Shaping an antibody against a Rhodotorula stress-response A/B barrel protein

The binder covers a surface of helices, loops and a stretch of strand on a stress-response A/B barrel domain-containing protein from Rhodotorula. It is an antibody Fv, a pair of heavy-chain and light-chain variable domains, numbered sequentially along each chain. Nothing here has been made or tested: all structures and binding effects are predictions.

Target: MPGKIVHTVFWKWNGSQPADFIAQLRTAAQGMVGQIPGLKRVEMGAPLESTKARSQGWQTMLYAEIESEEALKVYADHQAHVDFKKLTAPYSTEIMAFDIEV

Starting design: VH: EVQLVESGGVVVQPGGSLRLSCAASGFTFSEHNMSWVRQAPGKGLEWVSLITGFGFFTYYADSVKGRFTISRDNSKNSLYLQMSSLRAEDTALYYCASLSYLYIGGEEYVMDVWGKGTTVTVSS VL: DIQMTQSPSSLSASVGDRVTITCQASQVIFKSLNWYQQKPGKAPKLLIYDASSLQTGVPSRFSGSGSGTDFTFTISSLQPEDIATYYCQQRGSFPKTFGPGTKVDIK

Here is the predicted structure of the unmutated complex.
């Protein structure tokens, strides 16, 4: 069976983002499920408070389950994802993506 | 009970304008993409438009682009479709609908909700 | 835009028959295809999502298969309450295009 992709992205923000920013992002990210082929699940959130000290200053994580590497390429260029990035780009100071095959 | 109720469909003249409304209840409206889907008399389903949960992005069928504007007011749990430059081929039953993926307790659920529709007739 | 075709446009079958409907997309949509049932005078109802996943509360006689561009919807044993028009819809890209529909009747 071809391996699924766990796609993770981490952000640091510039501090000017709106107070409900994480809720806006979670709704937008979840809304991509069912709009982008091969995107099966998306979760977003801030570091868990009890372990936050180990997060090296990363402020928000996206976790996505994607059916294949081919689907990941489709995801990257899909209009819904392009639009999602318009929400993060004005406030992002650092971004890291980390993908694994499972 | 999850429910969508459309209103505002009437008879209008070609070139006219009309605003449809859809009232939502029984779910957290702002968390869900919303769509309009129409069905001309005796014809198949036609996807019209989609708006994202917070309303930041909208998408349209080519047949209505530039003439129709989808919007939402999350404080009123309401979805709207502003139609202008109406044509005879816009005559249809207009459905308000939502398709959303939910994860509750690690289980996947798909919410599929449709209203009963509101009829728009564009006639001289 | 992705165009969708369905075959056949209509059919009549006996109670208990196996019914098969096909749907074809003009571009690869992976498994991003839903099947809807619409009974006369009613709103559409989702039966199958993502090509093969059965919606909650839908009888197991309904099934779907396929990936890429070619998709199949099957009713394993047709029942009187299955008289309806069936639509596929691609959800791989905007606009989210429906197929033209397949009307299913009982002989």
């Amino acid at each position: 069976m071809p391996g699924k992709i766990v796609h993770t992205v981490f952000w640091k923000w510039n501090g000017s983002q709106p107070a409900d920013f994480i809720a806006q992002l979670r709704t937008a990210a979840q809304g991509m499920v069912g709009q982008i082929p091969g995107l099966k699940r998306v979760e977003m959130g801030a570091p868990l408070e009890s372990t936050k000290a180990r997060s090296q200053g990363w402020q928000t994580m996206l976790y996505a389950e994607i059916e294949s590497e081919e689907a990941l390429k489709v995801y990257a260029d899909h209009q819904a994802h392009v639009d999602f990035k318009k929400l993060t780009a004005p406030y992002s100071t650092e971004i890291m993506a980390f993908d694994i095959e499972v | 009970e999850v429910q969508l109720v459309e209103s505002g469909g009437v008879v209008v003249q070609p070139g006219g304008s009309l605003r449809l409304s859809c009232a939502a209840s029984g779910f957290t409206f702002s968390e869900h993409n919303m769509s309009w889907v129409r069905q001309a008399p005796g014809k198949g389903l036609e996807w019209v438009s989609l708006i994202t949960g917070f309303g930041f992005f909208t998408y349209y069928a080519d047949s209505v682009k530039g003439r129709f504007t989808i919007s939402r007011d999350n404080s009123k749990n309401s979805l709207y479709l502003q139609m202008s430059s109406l044509r005879a081929e816009d005559t249809a039953l207009y459905y308000c609908a939502s398709l959303s993926y939910l994860y509750i307790g690690g289980e996947e659920y798909v919410m599929d909700v449709w209203g009963k529709g509101t009829t728009v007739t564009v006639s001289s | 835009d992705i165009q969708m075709t369905q075959s056949p446009s209509s059919l009549s079958a006996s109670v208990g028959d196996r019914v098969t409907i096909t749907c074809q997309a003009s571009q690869v949509i992976f498994k991003s295809l839903n099947w809807y049932q619409q009974k006369p005078g009613k709103a559409p109802k989702l039966l199958i999502y993502d090509a093969s996943s059965l919606q909650t509360g839908v009888p197991s006689r309904f099934s779907g298969s396929g990936s890429g561009t070619d998709f199949t919807f099957t009713i394993s044993s047709l029942q009187p309450e299955d008289i309806a028009t069936y639509y596929c819809q691609q959800r791989g890209s905007f606009p989210k295009t429906f197929g033209p529909g397949t009307k299913v009747d009982i002989k």

At the outset, heavy-chain Phe54, Phe56 and Phe57 lie against the target's helices. Both chains meet the target loop from Val33 to Pro37, and heavy-chain Tyr103 and light-chain Asp50 reach the strand bearing Lys40 and Arg41. Residues without a chain label in descriptions of contact partners belong to the target.

The first candidate is light-chain Ser32Tyr, in CDR-L1, where serine rests against Pro37. The binder's predicted hold on the target is weaker. Tyrosine keeps Pro37, reaches Val74 and hydrogen-bonds to Glu67, but the binder shifts. Despite new contacts with Gln35 and Thr27, heavy-chain Phe54 loses Ala23 and Gln24, and heavy-chain Phe56 loses Leu87. The larger ring probably gains its contacts at the expense of distant packing.

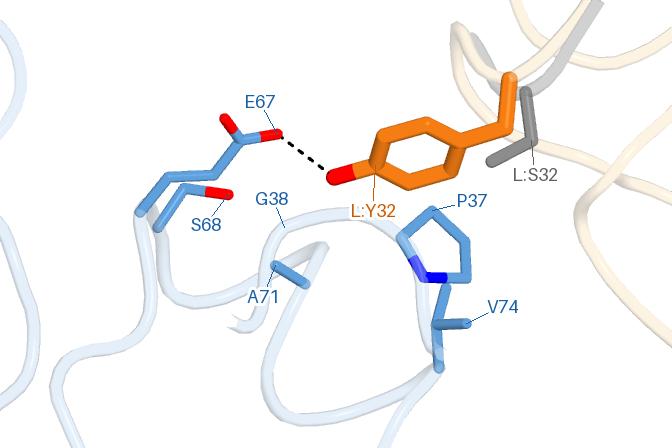
Light-chain Ser32Tyr near Pro37, Glu67 and Val74, with the old binder laid onto the new pose, the old side chain gray, the new orange and target residues blue. Dashes in these pictures mark polar contacts in a single prediction; some don't hold up in repeat predictions, and the text doesn't count them.

The next candidate combines heavy-chain Glu31Asp, Phe54Leu and Ile104Arg with light-chain Ser32Asp. Glu31 grazes Thr27, Phe54 covers Ala23, Gln24 and Thr27, Ile104 has no steady partner, and Ser32 meets Pro37. In predicted binding, it falls far below the best design so far. No reliable pose emerges. Lost aromatic packing or a charge beside Pro37 could contribute, but neither is isolated.

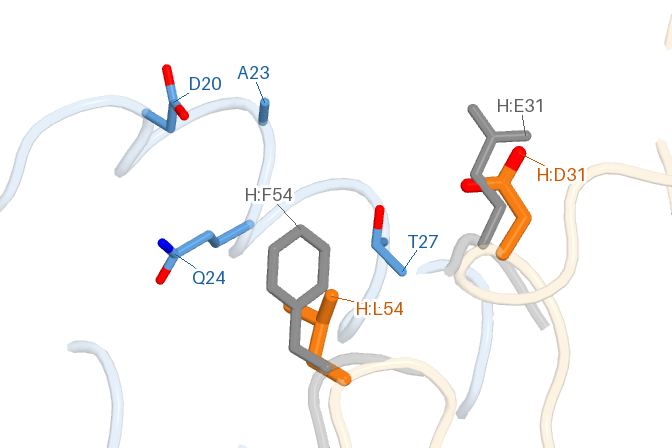
Heavy-chain Phe54Leu and Glu31Asp near Ala23, Gln24 and Thr27.

Heavy-chain Phe54Tyr, Tyr101Met and Tyr103Met come with light-chain Phe94Asn. Phe54 lies on the Ala23 helix, while Tyr101 covers Val33 and Gly34 and bonds through its backbone to Gln30. Tyr103 lies against Arg41 and hydrogen-bonds to the Lys40 backbone, and Phe94 meets Gln35 and His78. The computed verdict is a large loss. The binder cannot be placed with confidence, perhaps because several rings disappear together.

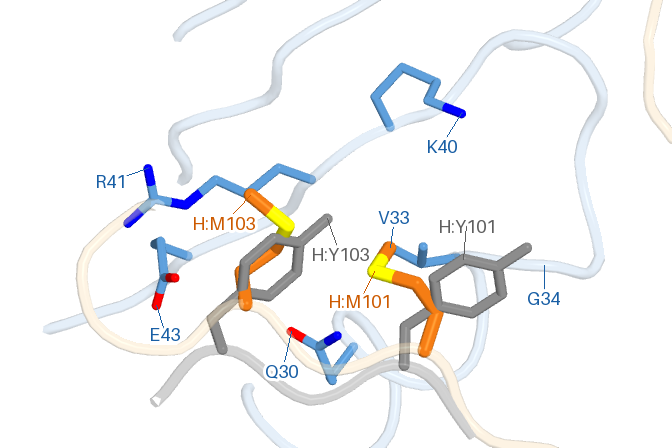
Heavy-chain Tyr101Met and Tyr103Met, laid onto the earlier pose near Gln30, Val33, Gly34, Lys40 and Arg41.

Heavy-chain Tyr103Lys changes only the CDR-H3 residue that meets Lys40 and Arg41. The modelled hold is far weaker, with no dependable pose. Tyrosine offers a flat, neutral face to arginine, whereas lysine removes that face and probably brings a positive charge toward positive neighbours.

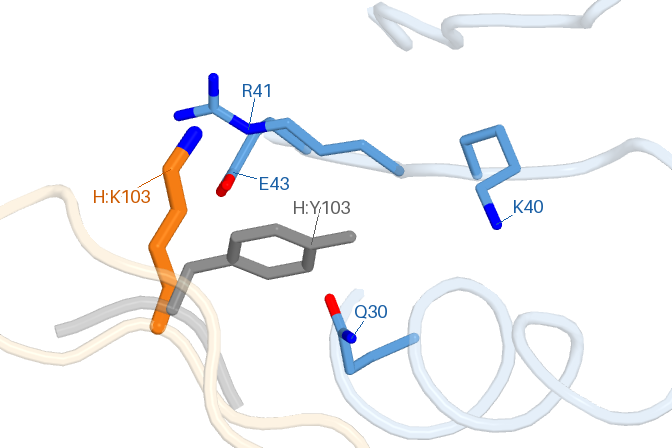
Heavy-chain Tyr103Lys, laid onto the earlier pose beside Lys40, Arg41 and Glu43.

Light-chain Phe30Met replaces a CDR-L1 ring that contacts Pro37, Glu70 and Val74. This candidate is predicted to outperform the best design so far, and it takes over that role. Methionine keeps Pro37 and Val74 and trades Glu70 for Ala71. Its flexible, unbranched side chain probably fits this nonpolar patch more closely than a rigid ring does.

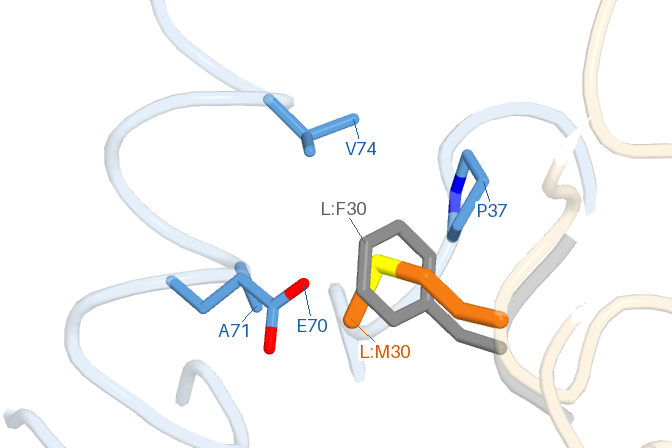
Light-chain Phe30Met among Pro37, Glu70, Ala71 and Val74.

Heavy-chain Phe56Tyr, Tyr59Lys, Tyr101Asn and Tyr103Ser are tried together. Phe56 spans Gln24 and Leu87, Tyr59 hydrogen-bonds to Asp83, Tyr101 meets Gln30, Val33 and Gly34, and Tyr103 now rests only on Arg41. The prediction is a large loss of binding. With no trustworthy pose, the damage cannot be traced to any one swap.

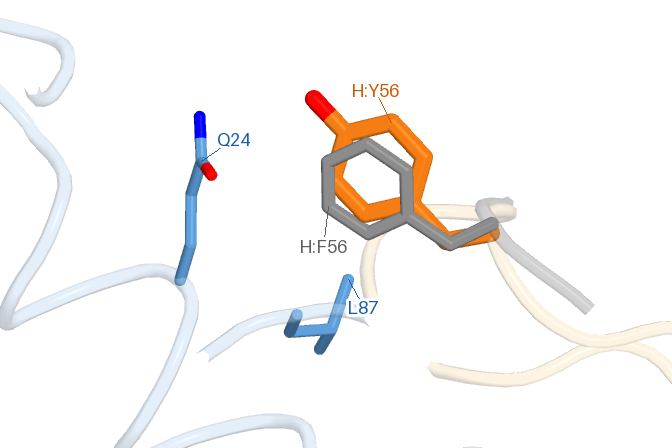
Heavy-chain Phe56Tyr, laid onto the earlier pose near Gln24 and Leu87.

Light-chain Ser93Thr adds a methyl group to a CDR-L3 residue that only brushes His78. The predicted hold is essentially unchanged, and serine stays. Threonine brushes His78 just as lightly, suggesting that this side chain contributes little.

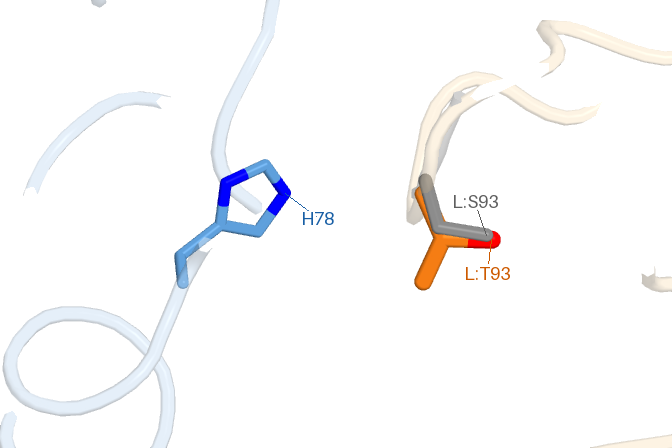
Light-chain Ser93Thr beside His78.

Light-chain Ser32Pro again alters the small residue against Pro37. Its computed binding is far poorer than that of the best design so far, and its placement is uncertain. Proline removes the hydroxyl and the backbone NH and restricts the backbone, so it may distort CDR-L1.

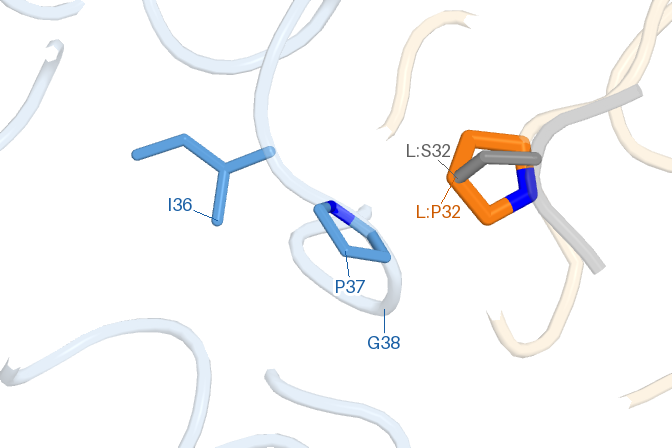
Light-chain Ser32Pro near Ile36, Pro37 and Gly38.

Light-chain Met30Val shortens the side chain lying on Pro37, Ala71 and Val74. The predicted result is a large loss, without a credible pose. Valine is nonpolar too, but it is short and branches next to the backbone, so it probably cannot cover the patch that methionine and phenylalanine both reach.

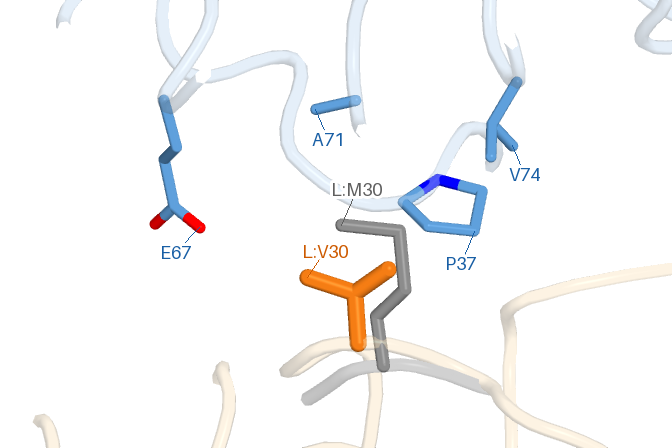
Light-chain Met30Val near Pro37, Ala71 and Val74.

Heavy-chain Phe56Leu replaces the CDR-H2 ring between Gln24 and Leu87. The binder's expected hold is far weaker, and no convincing pose is found. Since leucine is also hydrophobic, the likely requirement is the breadth and reach of a ring that can bridge the helices.

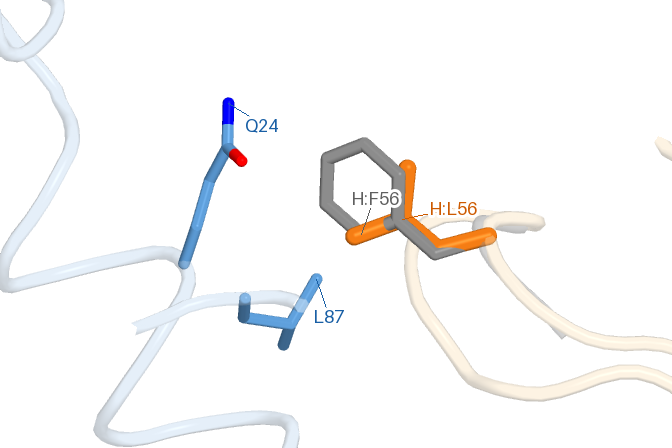
Heavy-chain Phe56Leu near Gln24 and Leu87.

Another candidate joins heavy-chain Phe54Leu, Phe56Tyr and Tyr103Leu with light-chain Ser93Asn. The phenylalanines cover Ala23, Gln24, Thr27 and Leu87 between them, Tyr103 meets Arg41, and Ser93 grazes His78. It is predicted to trail the best design so far by a wide margin. The pose is unresolved, plausibly because helix and strand contacts are disturbed at once.

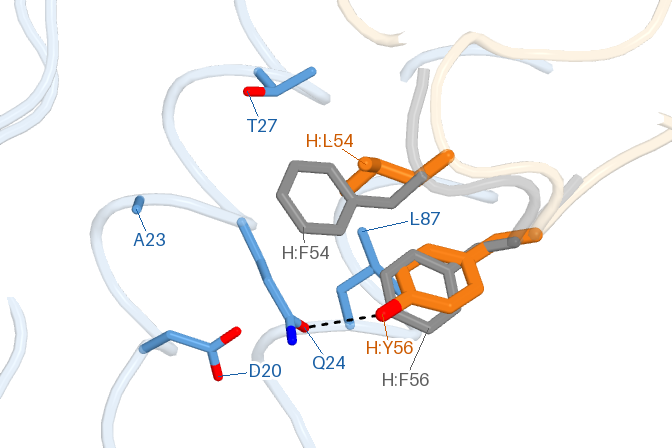
Heavy-chain Phe54Leu and Phe56Tyr near Ala23, Gln24, Thr27 and Leu87.

Heavy-chain Ser30Met, Tyr59His and Glu108Gln accompany light-chain Met30Ile. Ser30 and Glu108 only skim Thr27 and Lys40, respectively, while Tyr59 bonds to Asp83 and Met30 covers the Pro37 patch. The computed outcome is a large loss, with no reliable pose. Isoleucine branches as valine does, which makes it a suspect, but losing the Asp83 bond could matter too.

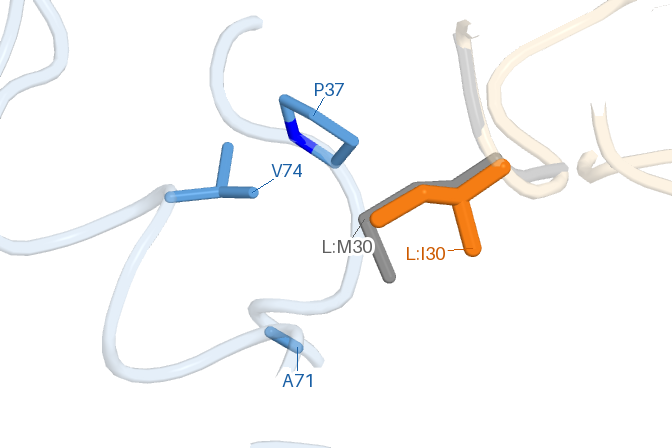
Light-chain Met30Ile near Pro37, Ala71 and Val74.

Heavy-chain Tyr101Asn and Glu107Gln are combined with light-chain Ser93Asp and Lys96Asn. Tyr101 meets Gln30, Val33 and Gly34, Glu107 has no steady partner, and Ser93 brushes His78. Lys96 lies against Gln35 and hydrogen-bonds to both its side chain and its backbone. The predicted hold is stronger, and all these swaps are carried forward.

Heavy-chain Asn101 keeps the backbone bond to Gln30 and the Val33 contact but leaves Gly34. Light-chain Asn96 retains only the bond to the Gln35 side chain, and the other swaps alter no contacts. The interface is sparser, so the contacts do not explain the gain, and no single swap can take credit.

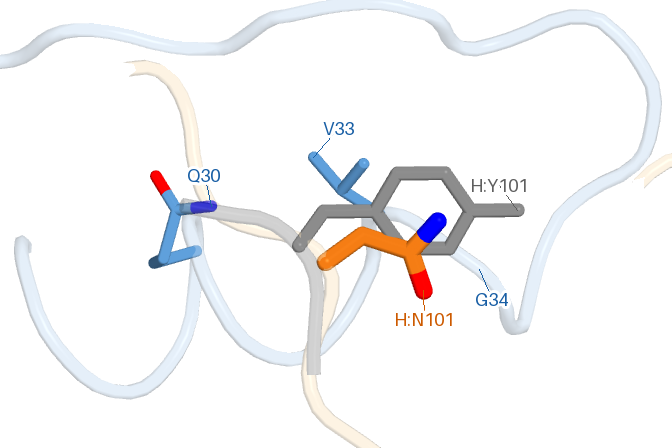
Heavy-chain Tyr101Asn near Gln30, Val33 and Gly34.

Next come heavy-chain Phe54Leu, Phe57Pro and Leu99Met with light-chain Ser32Asp. Phe54 lies on the Ala23 helix, Phe57 covers Asp83, Lys86 and Leu87, Leu99 has no steady partner, and Ser32 meets Pro37. Modelled binding falls far short of the best design so far, and no firm pose results. Stripping rings from CDR-H2 is a plausible cause, although the swaps cannot be separated.

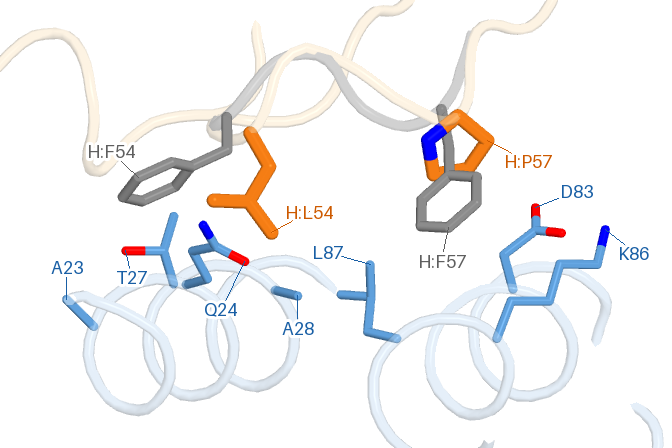
Heavy-chain Phe54Leu and Phe57Pro, laid onto the earlier pose near Ala23, Gln24, Thr27, Asp83, Lys86 and Leu87.

Heavy-chain Glu31Asp, Asn33Gln, Asn101Tyr and Leu102Gly form the following candidate. Glu31 and Leu102 graze Thr27 and Gln30, respectively, Asn33 hydrogen-bonds to the Gly31 backbone, and Asn101 meets Gln30 and Val33. The prediction is a loss. Tyr101 regains Gly34, but Gln33 loses the hydrogen bond and only skims Gly31 and Gln35. Glutamine may be too long for that bond, though the extra flexibility of Gly102 could also contribute.

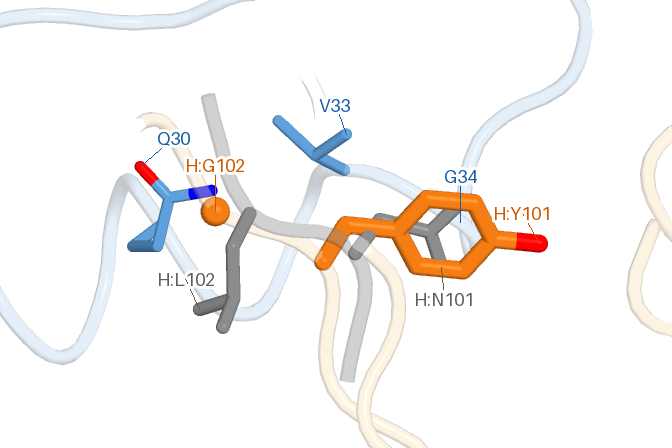
Heavy-chain Asn101Tyr and Leu102Gly near Gln30, Val33 and Gly34.

Heavy-chain Tyr103Asp puts an acid in place of the ring against Arg41. The predicted hold is far weaker. Aspartate forms a salt bridge with Arg41 but also sits close to the negatively charged Glu43. Since lysine fares badly here too, this strand of mixed charge appears to prefer a broad neutral ring to either charge.

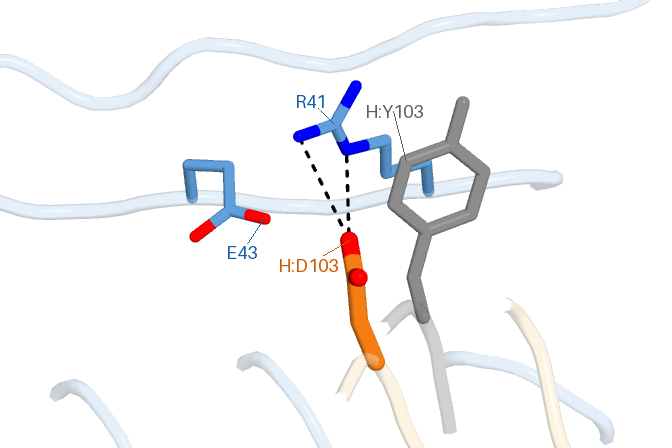
Heavy-chain Tyr103Asp beside Arg41 and Glu43.

Heavy-chain Leu99Tyr enlarges a CDR-H3 residue with no steady target contact. It is predicted to bind better than the best design so far, and the swap is kept. Tyrosine only just reaches Gly34, too little contact to explain the gain. It may fill space or steady its own loop.

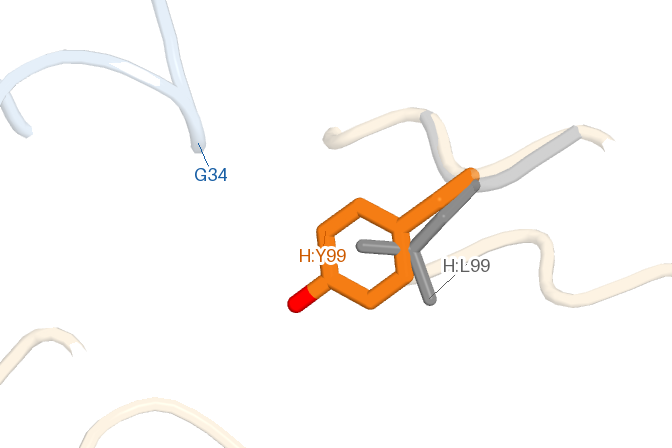
Heavy-chain Leu99Tyr near Gly34.

Heavy-chain Phe56Leu, Asn101Tyr and Leu102Gly are paired with light-chain Met30Phe. Phe56 spans Gln24 and Leu87, Asn101 meets Gln30 and Val33, Leu102 grazes Gln30, and Met30 now rests on Pro37 and Ala71. The computed result is a large loss, with no dependable pose. This fits the earlier effect of Phe56Leu alone, though the other swaps may add to it.

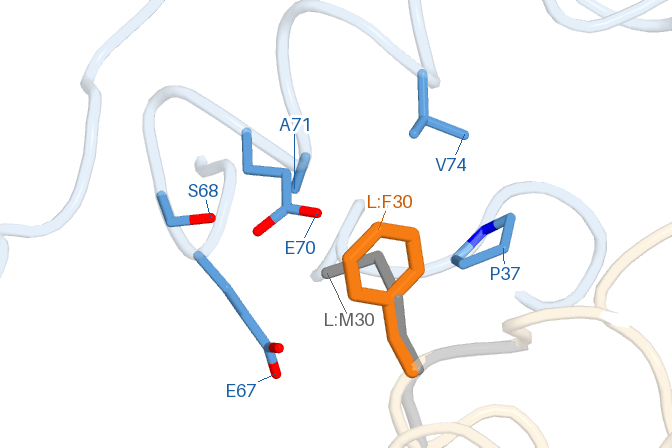
Light-chain Met30Phe near Pro37, Glu70, Ala71 and Val74.

The best design overall carries heavy-chain Leu99Tyr, Tyr101Asn and Glu107Gln with light-chain Phe30Met, Ser93Asp and Lys96Asn. Its interface is modelled with confidence, and its predicted binding is far better than that of the starting design.

Final design: VH: EVQLVESGGVVVQPGGSLRLSCAASGFTFSEHNMSWVRQAPGKGLEWVSLITGFGFFTYYADSVKGRFTISRDNSKNSLYLQMSSLRAEDTALYYCASYSNLYIGGQEYVMDVWGKGTTVTVSS VL: DIQMTQSPSSLSASVGDRVTITCQASQVIMKSLNWYQQKPGKAPKLLIYDASSLQTGVPSRFSGSGSGTDFTFTISSLQPEDIATYYCQQRGDFPNTFGPGTKVDIK

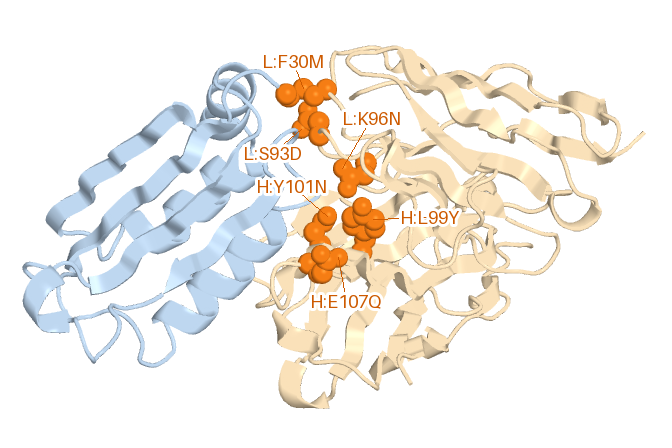
The final complex, with the target pale blue, the binder pale orange and side chains that differ from the start as orange spheres.

For this target, the predictions favor aromatic rings against the helices and the strand. Heavy-chain Phe56, between Gln24 and Leu87, and Tyr103, on Arg41, have the clearest support. Heavy-chain Phe54 and Phe57 also carry the interface, although they are changed only in combinations. Around Pro37, the predictions favor a long, flexible nonpolar side chain at light-chain position 30 and a small serine at 32. Tyrosine is preferred to leucine at heavy-chain 99.

Polar contacts complete the modelled interface. Heavy-chain Asn33, Tyr59 and the backbone of position 101 bond to Gly31, Asp83 and Gln30, respectively. Light-chain Asp50 pairs with Lys40, Arg91 bonds to the Gly34 backbone, and Asn96 bonds to Gln35, while Gly92 and Phe94 hold His78. The predictions argue against either charge at heavy-chain 103, leucine at heavy-chain 56, a short branched residue at light-chain 30, and a bulky ring or proline at light-chain 32.